# A nanobody against the strands and loops of a MaoC-like protein

A glutamate on one strand of the target, a MaoC-like domain-containing protein, had unusual company in the starting model: an arginine, a leucine and an aspartate from the nanobody all gathered around it. Arginines lay on a nearby target strand, and a glycine-containing loop and the target's N-terminal segment also formed part of the site.

Target sequence: MWRKAVQTRAFATRSAPPFEVRGALTQLPRGELPAVGVDAHVTHTFSLEDTARFAQLSGDSNPIHTDAAFARAHAGLAAPVVQGMLSASLFATIFGRTVHGAVYVSQQLRWRAPLLVGEAVRARIRVVKLHKRFVDCETVCEKVPGGEIVVEGVATVLLPLPKDPAA

Starting nanobody (VHH) sequence: QLQLQESGPGLVKPSETLSLTCTVSGGSISTMFSYWGWIRQPPGKGLEWIGHIDRDGKTKYEPSLENRVTISVDTSKNQFSLKLSSVTAADTAVYYCARSLFSDEFDHRGQGTLVTVSS

Folding the sequences together gives this model.
């Protein structure tokens, strides 16, 4: 433990395909359960187009999310605020892109800081408990490279049953 | 941006207690999955882990130091601290405070502060 604790990790900065999920969860064979401690992450930067599309889809018309002049004038922000539920959606993105057929059962969320349009955020999950096919995960979004926590909580996800065992 | 800054006396007499504070800015010390720790680098040696504390106040210490180390948190000041008792010259080092998420790996740390144990 302590030997890992004295290492400092330099974050490698390079462009990734949209919503590329990385980490040990991506290696999980279909139908198998992950071990405790398995993790995954995705890094994303939301655009003003993204927040406008989410506002249209969700009905959240608050101009702090879509109007840069409003965000500056009324909140002193350099850019609009990404909707909190939009930033949290990255936790579901991780499972949806890596474990097809996974079903989100519950998610607790607490927002700790605003995420602005144009700021990079990394969503990360870590498996902490299993019961049958229910998987409990710790979930966190942090700004990168700065490290400020945007949203945090815990999730429970139901993993799909194994494929045809006669194969 | 999350920033950590060490503060405290740079000179400590043998047998006394080394006391350092880390001030955290650009983020809350009370986040759920953060661990707040201390590491040190003695002259000419590699980094040594001292211990860490989570938001619930649960600590873990390097076994060889655990009877001399106390790490505590003050959420009202967004700070955490190190006390190392009964110091000797072997405790002379650059001391860093640091943060990790989930894992043992620290991902942010301060610039470090030299503490010298000397008469």
């Amino acid at each position: 433990m302590w030997r890992k604790a004295v290492q400092t990790r330099a974050f490698a900065t390079r462009s990734a395909p949209p919503f590329e999920v990385r980490g040990a969860l991506t290696q999980l064979p279909r139908g198998e359960l992950p071990a405790v401690g398995v993790d995954a992450h995705v890094t994303h930067t939301f655009s003003l187009e993204d927040t406008a599309r989410f506002a249209q889809l969700s009905g959240d018309s608050n101009p702090i999310h879509t109007d840069a002049a409003f965000a500056r004038a009324h909140a002193g922000l350099a850019a609009p605020v990404v909707q909190g539920m939009l930033s949290a959606s990255l936790f579901a993105t991780i499972f949806g892109r890596t474990v097809h057929g996974a079903v989100y059962v519950s998610q607790q969320l607490r927002w700790r800081a605003p995420l602005l349009v144009g700021e990079a955020v990394r969503a990360r999950i870590r498996v902490v408990k299993l019961h049958k096919r229910f998987v409990d995960c710790e979930t966190v979004c942090e700004k990168v490279p700065g490290g400020e926590i945007v949203v945090e909580g815990v999730a429970t996800v139901l993993l799909p049953l194994p494929k045809d065992p006669a194969a | 941006q999350l920033q950590l800054q060490e503060s405290g006396p740079g000179l400590v007499k043998p047998s006394e207690t080394l006391s350092l504070t880390c001030t955290v800015s650009g983020g809350s010390i009370s986040t759920m999955f953060s661990y707040w720790g201390w590491i040190r680098q003695p002259p000419g040696k590699g980094l040594e882990w001292i211990g860490h504390i989570d938001r619930d106040g649960k600590t873990k210490y390097e076994p060889s130091l655990e009877n001399r180390v106390t790490i505590s948190v003050d959420t009202s000041k967004n700070q955490f601290s190190l006390k190392l008792s009964s110091v000797t010259a072997a405790d002379t080092a650059v001391y860093y405070c640091a943060r990790s998420l989930f894992s043992d790996e620290f991902d942010h740390r301060g610039q470090g502060t030299l503490v010298t144990v000397s008469s």

All structures and outcomes here were computationally predicted, and none was tested experimentally. Numbering is sequential along each chain and follows no antibody scheme. Each candidate was made from, and compared with, the best design up to that point, called the parent.

## The end of CDR3

The first candidate carried D107N. Binder Asp107 sat close to that glutamate, target Glu142, placing like charges side by side. The mutation was expected to reduce affinity greatly, and the nanobody could no longer be placed reliably on the target. The contacts did not explain this, since removing the charge should have eased repulsion. The aspartate may have helped shape CDR3.

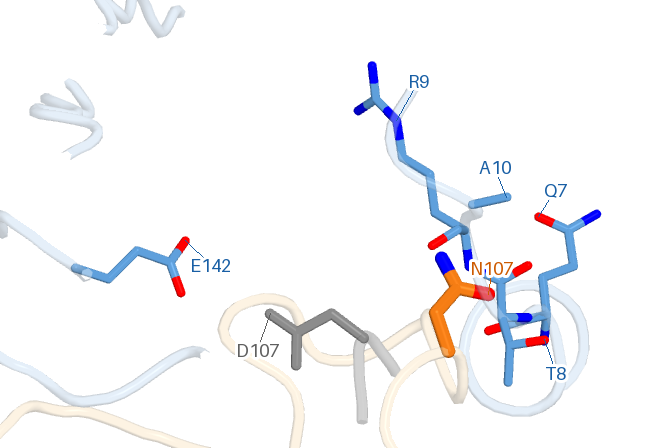
D107N near target Gln7, Arg9 and Glu142, with the old side chain in gray, the new one in orange and target residues in blue. In every panel, a dashed line is a polar contact in that particular model; the text counts only contacts that most of the models share.

Next door, H108N replaced a histidine that lay against target Gly146 and hydrogen-bonded to the backbone of Pro145 and Gly146. This candidate was predicted to bind far more weakly, with no dependable bound arrangement. Asparagine can also form hydrogen bonds, but it probably lacked the reach and flat surface that the ring offered this loop.

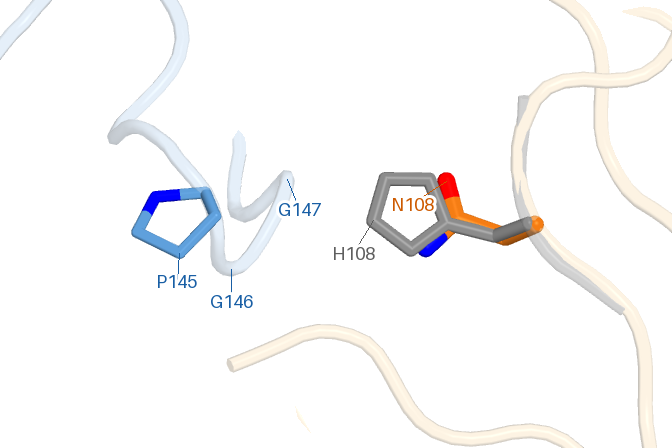
H108N beside target Pro145, Gly146 and Gly147.

## CDR1 against the strands

F33I changed a CDR1 phenylalanine that rested on target Glu138, Thr139 and Gly153. The calculation strongly disfavored it and settled on no clear complex. A glycine leaves a strand's backbone exposed, and an aromatic ring likely covered that shallow surface better than a branched isoleucine could.

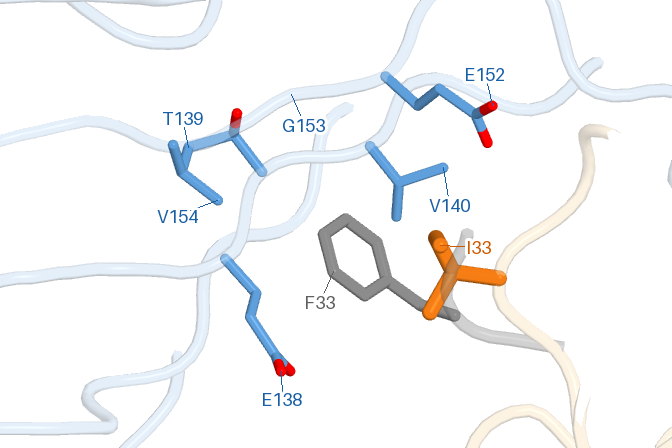
F33I with target Glu138, Thr139 and Gly153.

## CDR3 between the strands and the N-terminal segment

Binder Ser103 only grazed target Arg126, and S103D put an acid there. The modelled interaction got stronger, and this candidate became the parent. Asp103 made a backbone hydrogen bond to target Arg3, while binder Phe102 gained contact with target Ile125. A short, negatively charged side chain plausibly suited these arginine-rich surroundings and helped the loop settle.

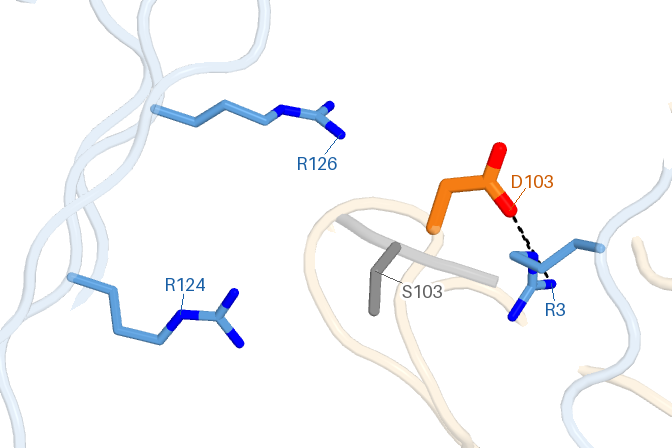
S103D among target Arg3, Arg124 and Arg126.

D104P altered the adjacent aspartate, which formed a salt bridge with target Arg124 and a backbone hydrogen bond to Arg3, while lying near the like charge of target Asp39. The result was expected to be a much weaker binder, and its position on the target was uncertain. Proline has neither a charge nor a backbone NH, and it restricts the chain's geometry, so any of these changes could have contributed.

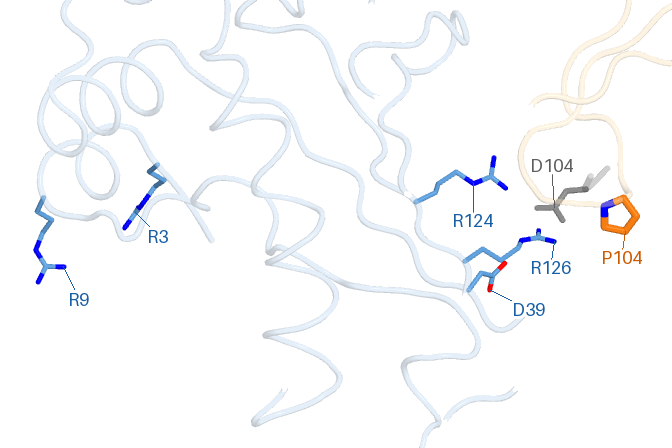
D104P with target Arg3, Asp39 and Arg124.

F102E replaced a ring that spread across target Arg124, Ile125, Arg126, Glu138 and Val140, at a position whose backbone hydrogen-bonded to Arg126. Predicted affinity fell sharply, and no trustworthy complex emerged. Although the nearby arginines might seem to invite an acid, their long stems and Val140 probably served as a nonpolar bed for the ring. A glutamate would also have faced the negative charge of Glu138.

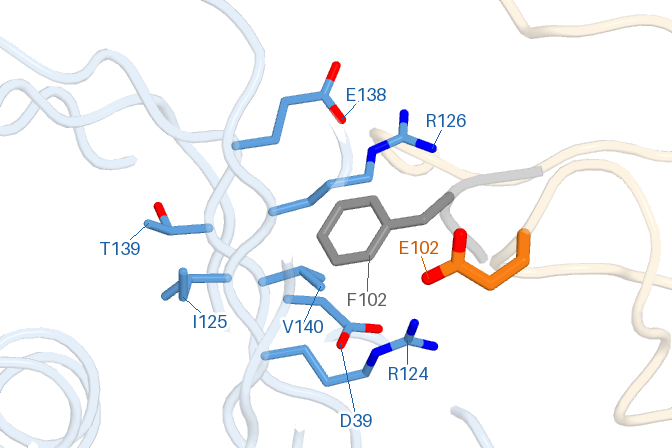
F102E over target Arg124, Ile125, Arg126, Glu138 and Val140.

With R99K, lysine took the place of the binder arginine that formed a salt bridge with target Glu142 and a hydrogen bond to the backbone of Gly147. The modelled interaction became far weaker, leaving the binding mode unresolved. Positive charge alone was apparently insufficient. Arginine's broad guanidinium group can engage an acid and a backbone carbonyl together, which is harder for lysine.

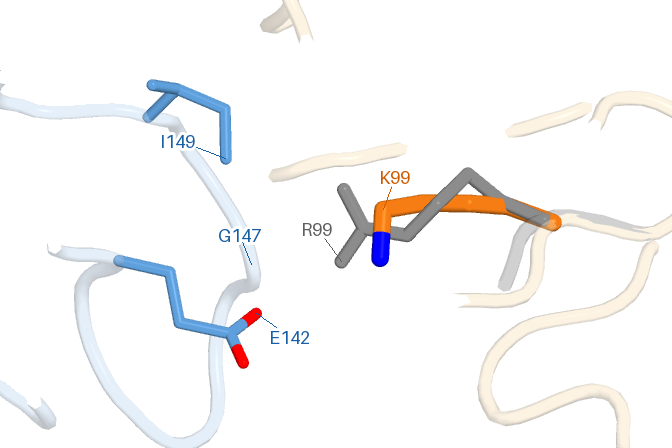
R99K near target Glu142, Gly147 and Ile149.

D103E lengthened the recently introduced aspartate, whose backbone bonded to target Arg3. This candidate was heavily disfavored by the calculation and had no well-defined placement, so Asp103 stayed. Because the charge was unchanged, the earlier gain probably also depended on aspartate's short reach or its preference for turns.

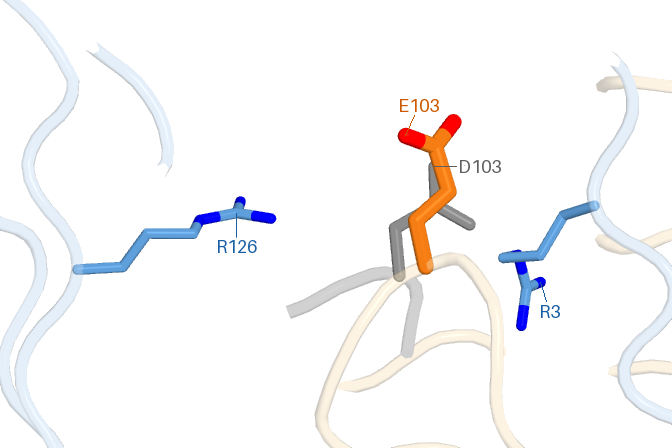
D103E beside target Arg3 and Arg126.

In the parent, binder Phe106 leaned on target Ala5, and F106V made that side chain smaller. The mutation was expected to reduce affinity. Val106 nevertheless touched target Trp2 and Ala5 and paired its backbone with that of Arg9. Binder His52 and Lys60 also reached target Met1, and His52 hydrogen-bonded to Trp2. These added contacts did not account for the loss, although they suggested that the target's N-terminal segment had rearranged around the smaller residue.

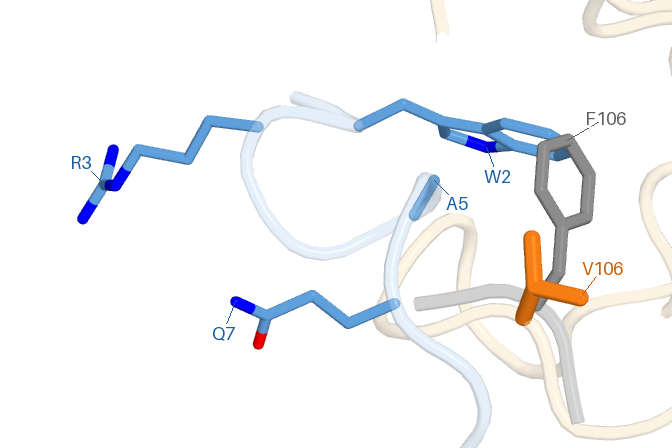
F106V with target Trp2, Arg3, Ala5 and Gln7.

## The CDR1 and CDR2 flanks

M32E changed a CDR1 methionine that lay against target Glu152 and bonded to it through the backbone. Much weaker binding was predicted, and the model gave no reliable orientation for the nanobody. The likely cause was an acid placed directly against another acid, together with the loss of methionine's nonpolar packing.

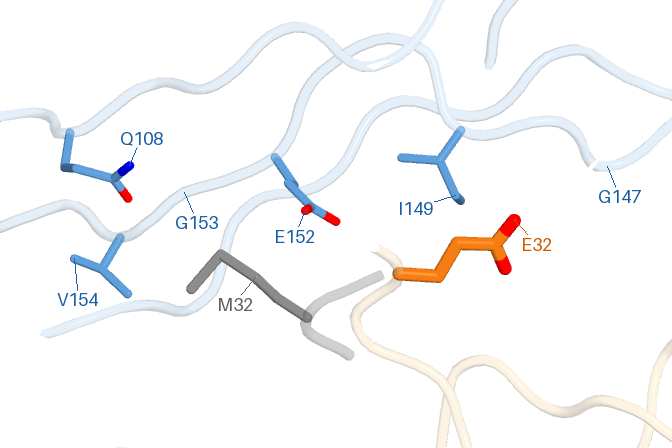
M32E near target Ile149, Glu152 and Gly153.

In CDR2, H52D replaced a histidine that made only glancing contact with target Arg3. Expected affinity was essentially unchanged, and the parent was kept. Asp52 found no consistent partner, and the nanobody shifted on the target. Merely being near an arginine did not seem enough to make an acid useful.

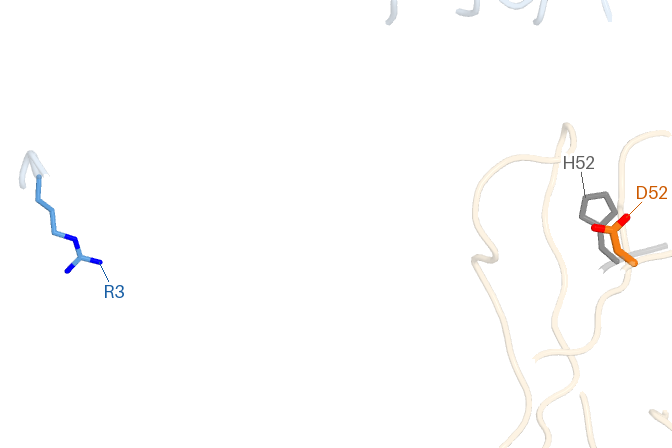
H52D and target Arg3.

S30D altered a CDR1 serine whose backbone hydrogen-bonded to target Arg112. This candidate was predicted to bind more tightly and became the parent, now carrying S30D+S103D. The backbone bond persisted, binder framework Ile39 regained a contact with target Val6 seen in the starting design, and binder Thr31 lost its contact with target Glu152. General attraction to Arg112 may have helped, though no salt bridge appeared.

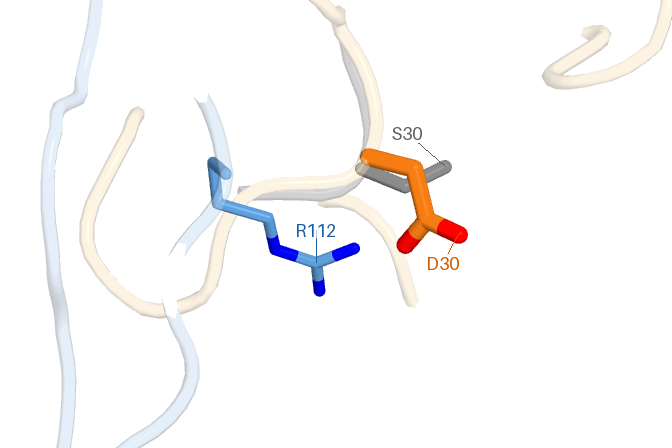
S30D beside target Arg112.

## Around Glu142 and the neighbouring loop

R99I put a nonpolar residue in place of the binder arginine linking target Glu142 to the Gly147 backbone. It was expected to be a far weaker binder, and no convincing complex was obtained. Isoleucine's side chain could make neither polar interaction and might have left Glu142 covered without a partner. Taken with the lysine result, this suggested that both the charge and the shape of arginine mattered.

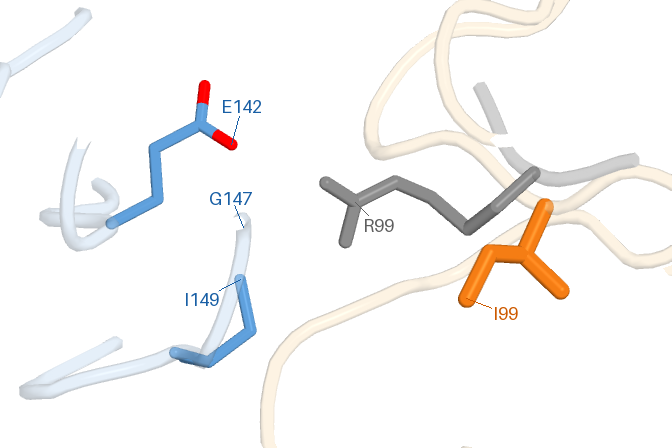
R99I with target Glu142, Gly147 and Ile149.

G27A added a methyl group to a CDR1 glycine that just brushed target Glu148. The calculation disfavored the change. Ala27 had no lasting contact with the target, and binder Lys60 lost its packing against target Trp2. The local contacts offered little explanation, but glycine may have allowed a backbone conformation that alanine resisted.

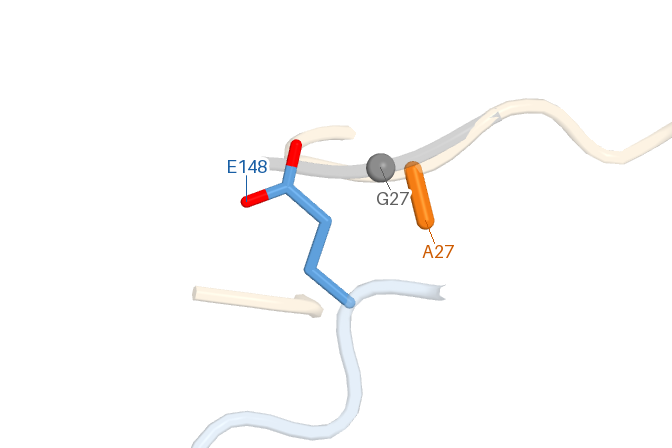
G27A near target Glu148.

L101I moved the branch point of a CDR3 side chain that rested on target Glu142 and Ile149. The mutation was expected to enhance affinity, and it joined S30D+S103D in the parent. Ile101 kept the contact with Glu142 and touched target Arg124 in place of Ile149. With size and nonpolar character preserved, branching nearer the backbone presumably fitted the strands better or steadied the loop.

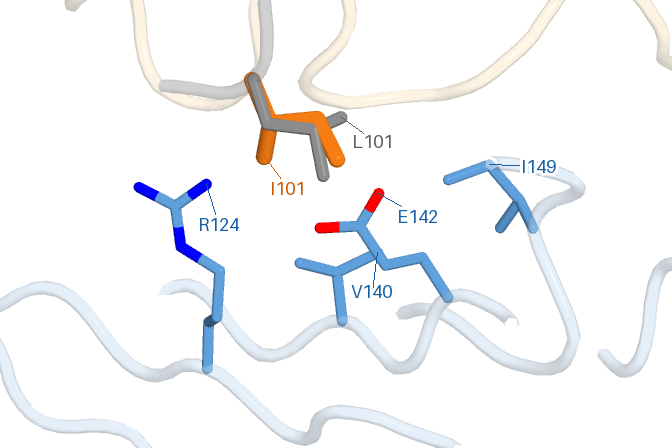
L101I among target Arg124, Val140, Glu142 and Ile149.

## Along the target's N-terminal segment

E105R reversed the charge of a CDR3 glutamate that lay against target Ala5. The modelled interaction stayed about as strong, and the mutation was not carried forward. Arg105 only skimmed target Ala5, Gln7 and Arg9, suggesting that this side chain contributed little with either charge.

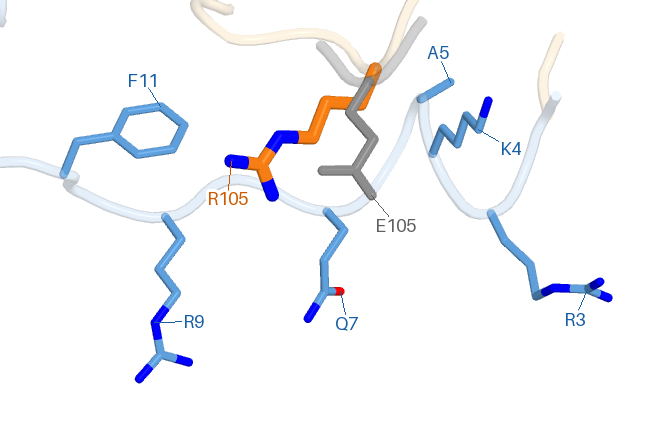
E105R alongside target Ala5, Gln7 and Arg9.

## The whole interface

The best design was S30D+L101I+S103D. It was predicted to bind far more tightly than the start, with moderate confidence in the modelled interface.

Its sequence: QLQLQESGPGLVKPSETLSLTCTVSGGSIDTMFSYWGWIRQPPGKGLEWIGHIDRDGKTKYEPSLENRVTISVDTSKNQFSLKLSSVTAADTAVYYCARSIFDDEFDHRGQGTLVTVSS

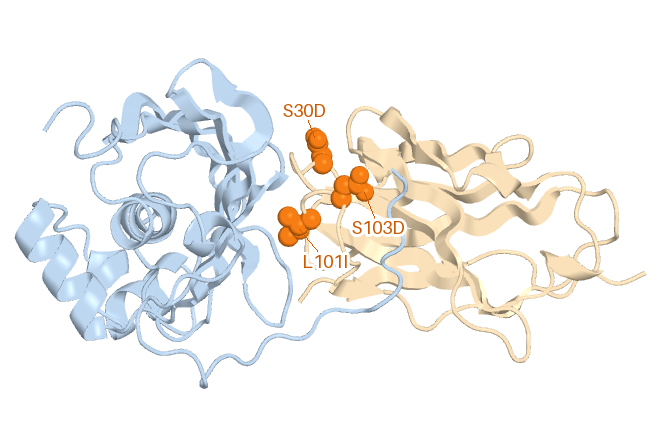
The whole final complex, with the target in pale blue, the binder in pale orange and the side chains changed by S30D+L101I+S103D as orange spheres.

In this model, binder Asp103 formed a salt bridge with target Arg3, and binder Asp104 bridged target Arg9 and Arg124. The backbone of binder Phe106 paired with those of target Gln7 and Arg9, and binder Thr31 again touched target Glu152. The framework also took part, with Gln1 and Leu2 at the target's Gly146 loop and Ile39 and Leu47 against target Val6.

For this target, the predictions favored a binder with aromatic rings at positions 33 and 102 lying on the strands, arginine at 99 joining target Glu142 to the neighbouring loop, and histidine at 108 against that loop's backbone. They preferred aspartates at binder positions 30, 103 and 104, near target arginines. Among the residues compared, they also favored methionine at 32, isoleucine at 101 and phenylalanine at 106, along with Gly27 and Asp107, whose value was not evident from their contacts. Binder positions 52 and 105 each tolerated the substitution tried.

The calculations argued against acids at the packing positions 32 and 102, smaller branched residues in place of the rings at 33 and 106, and proline at 104. They also gave reason to be wary of seemingly conservative mutations, since R99K, D103E and D107N each brought a large loss of predicted affinity.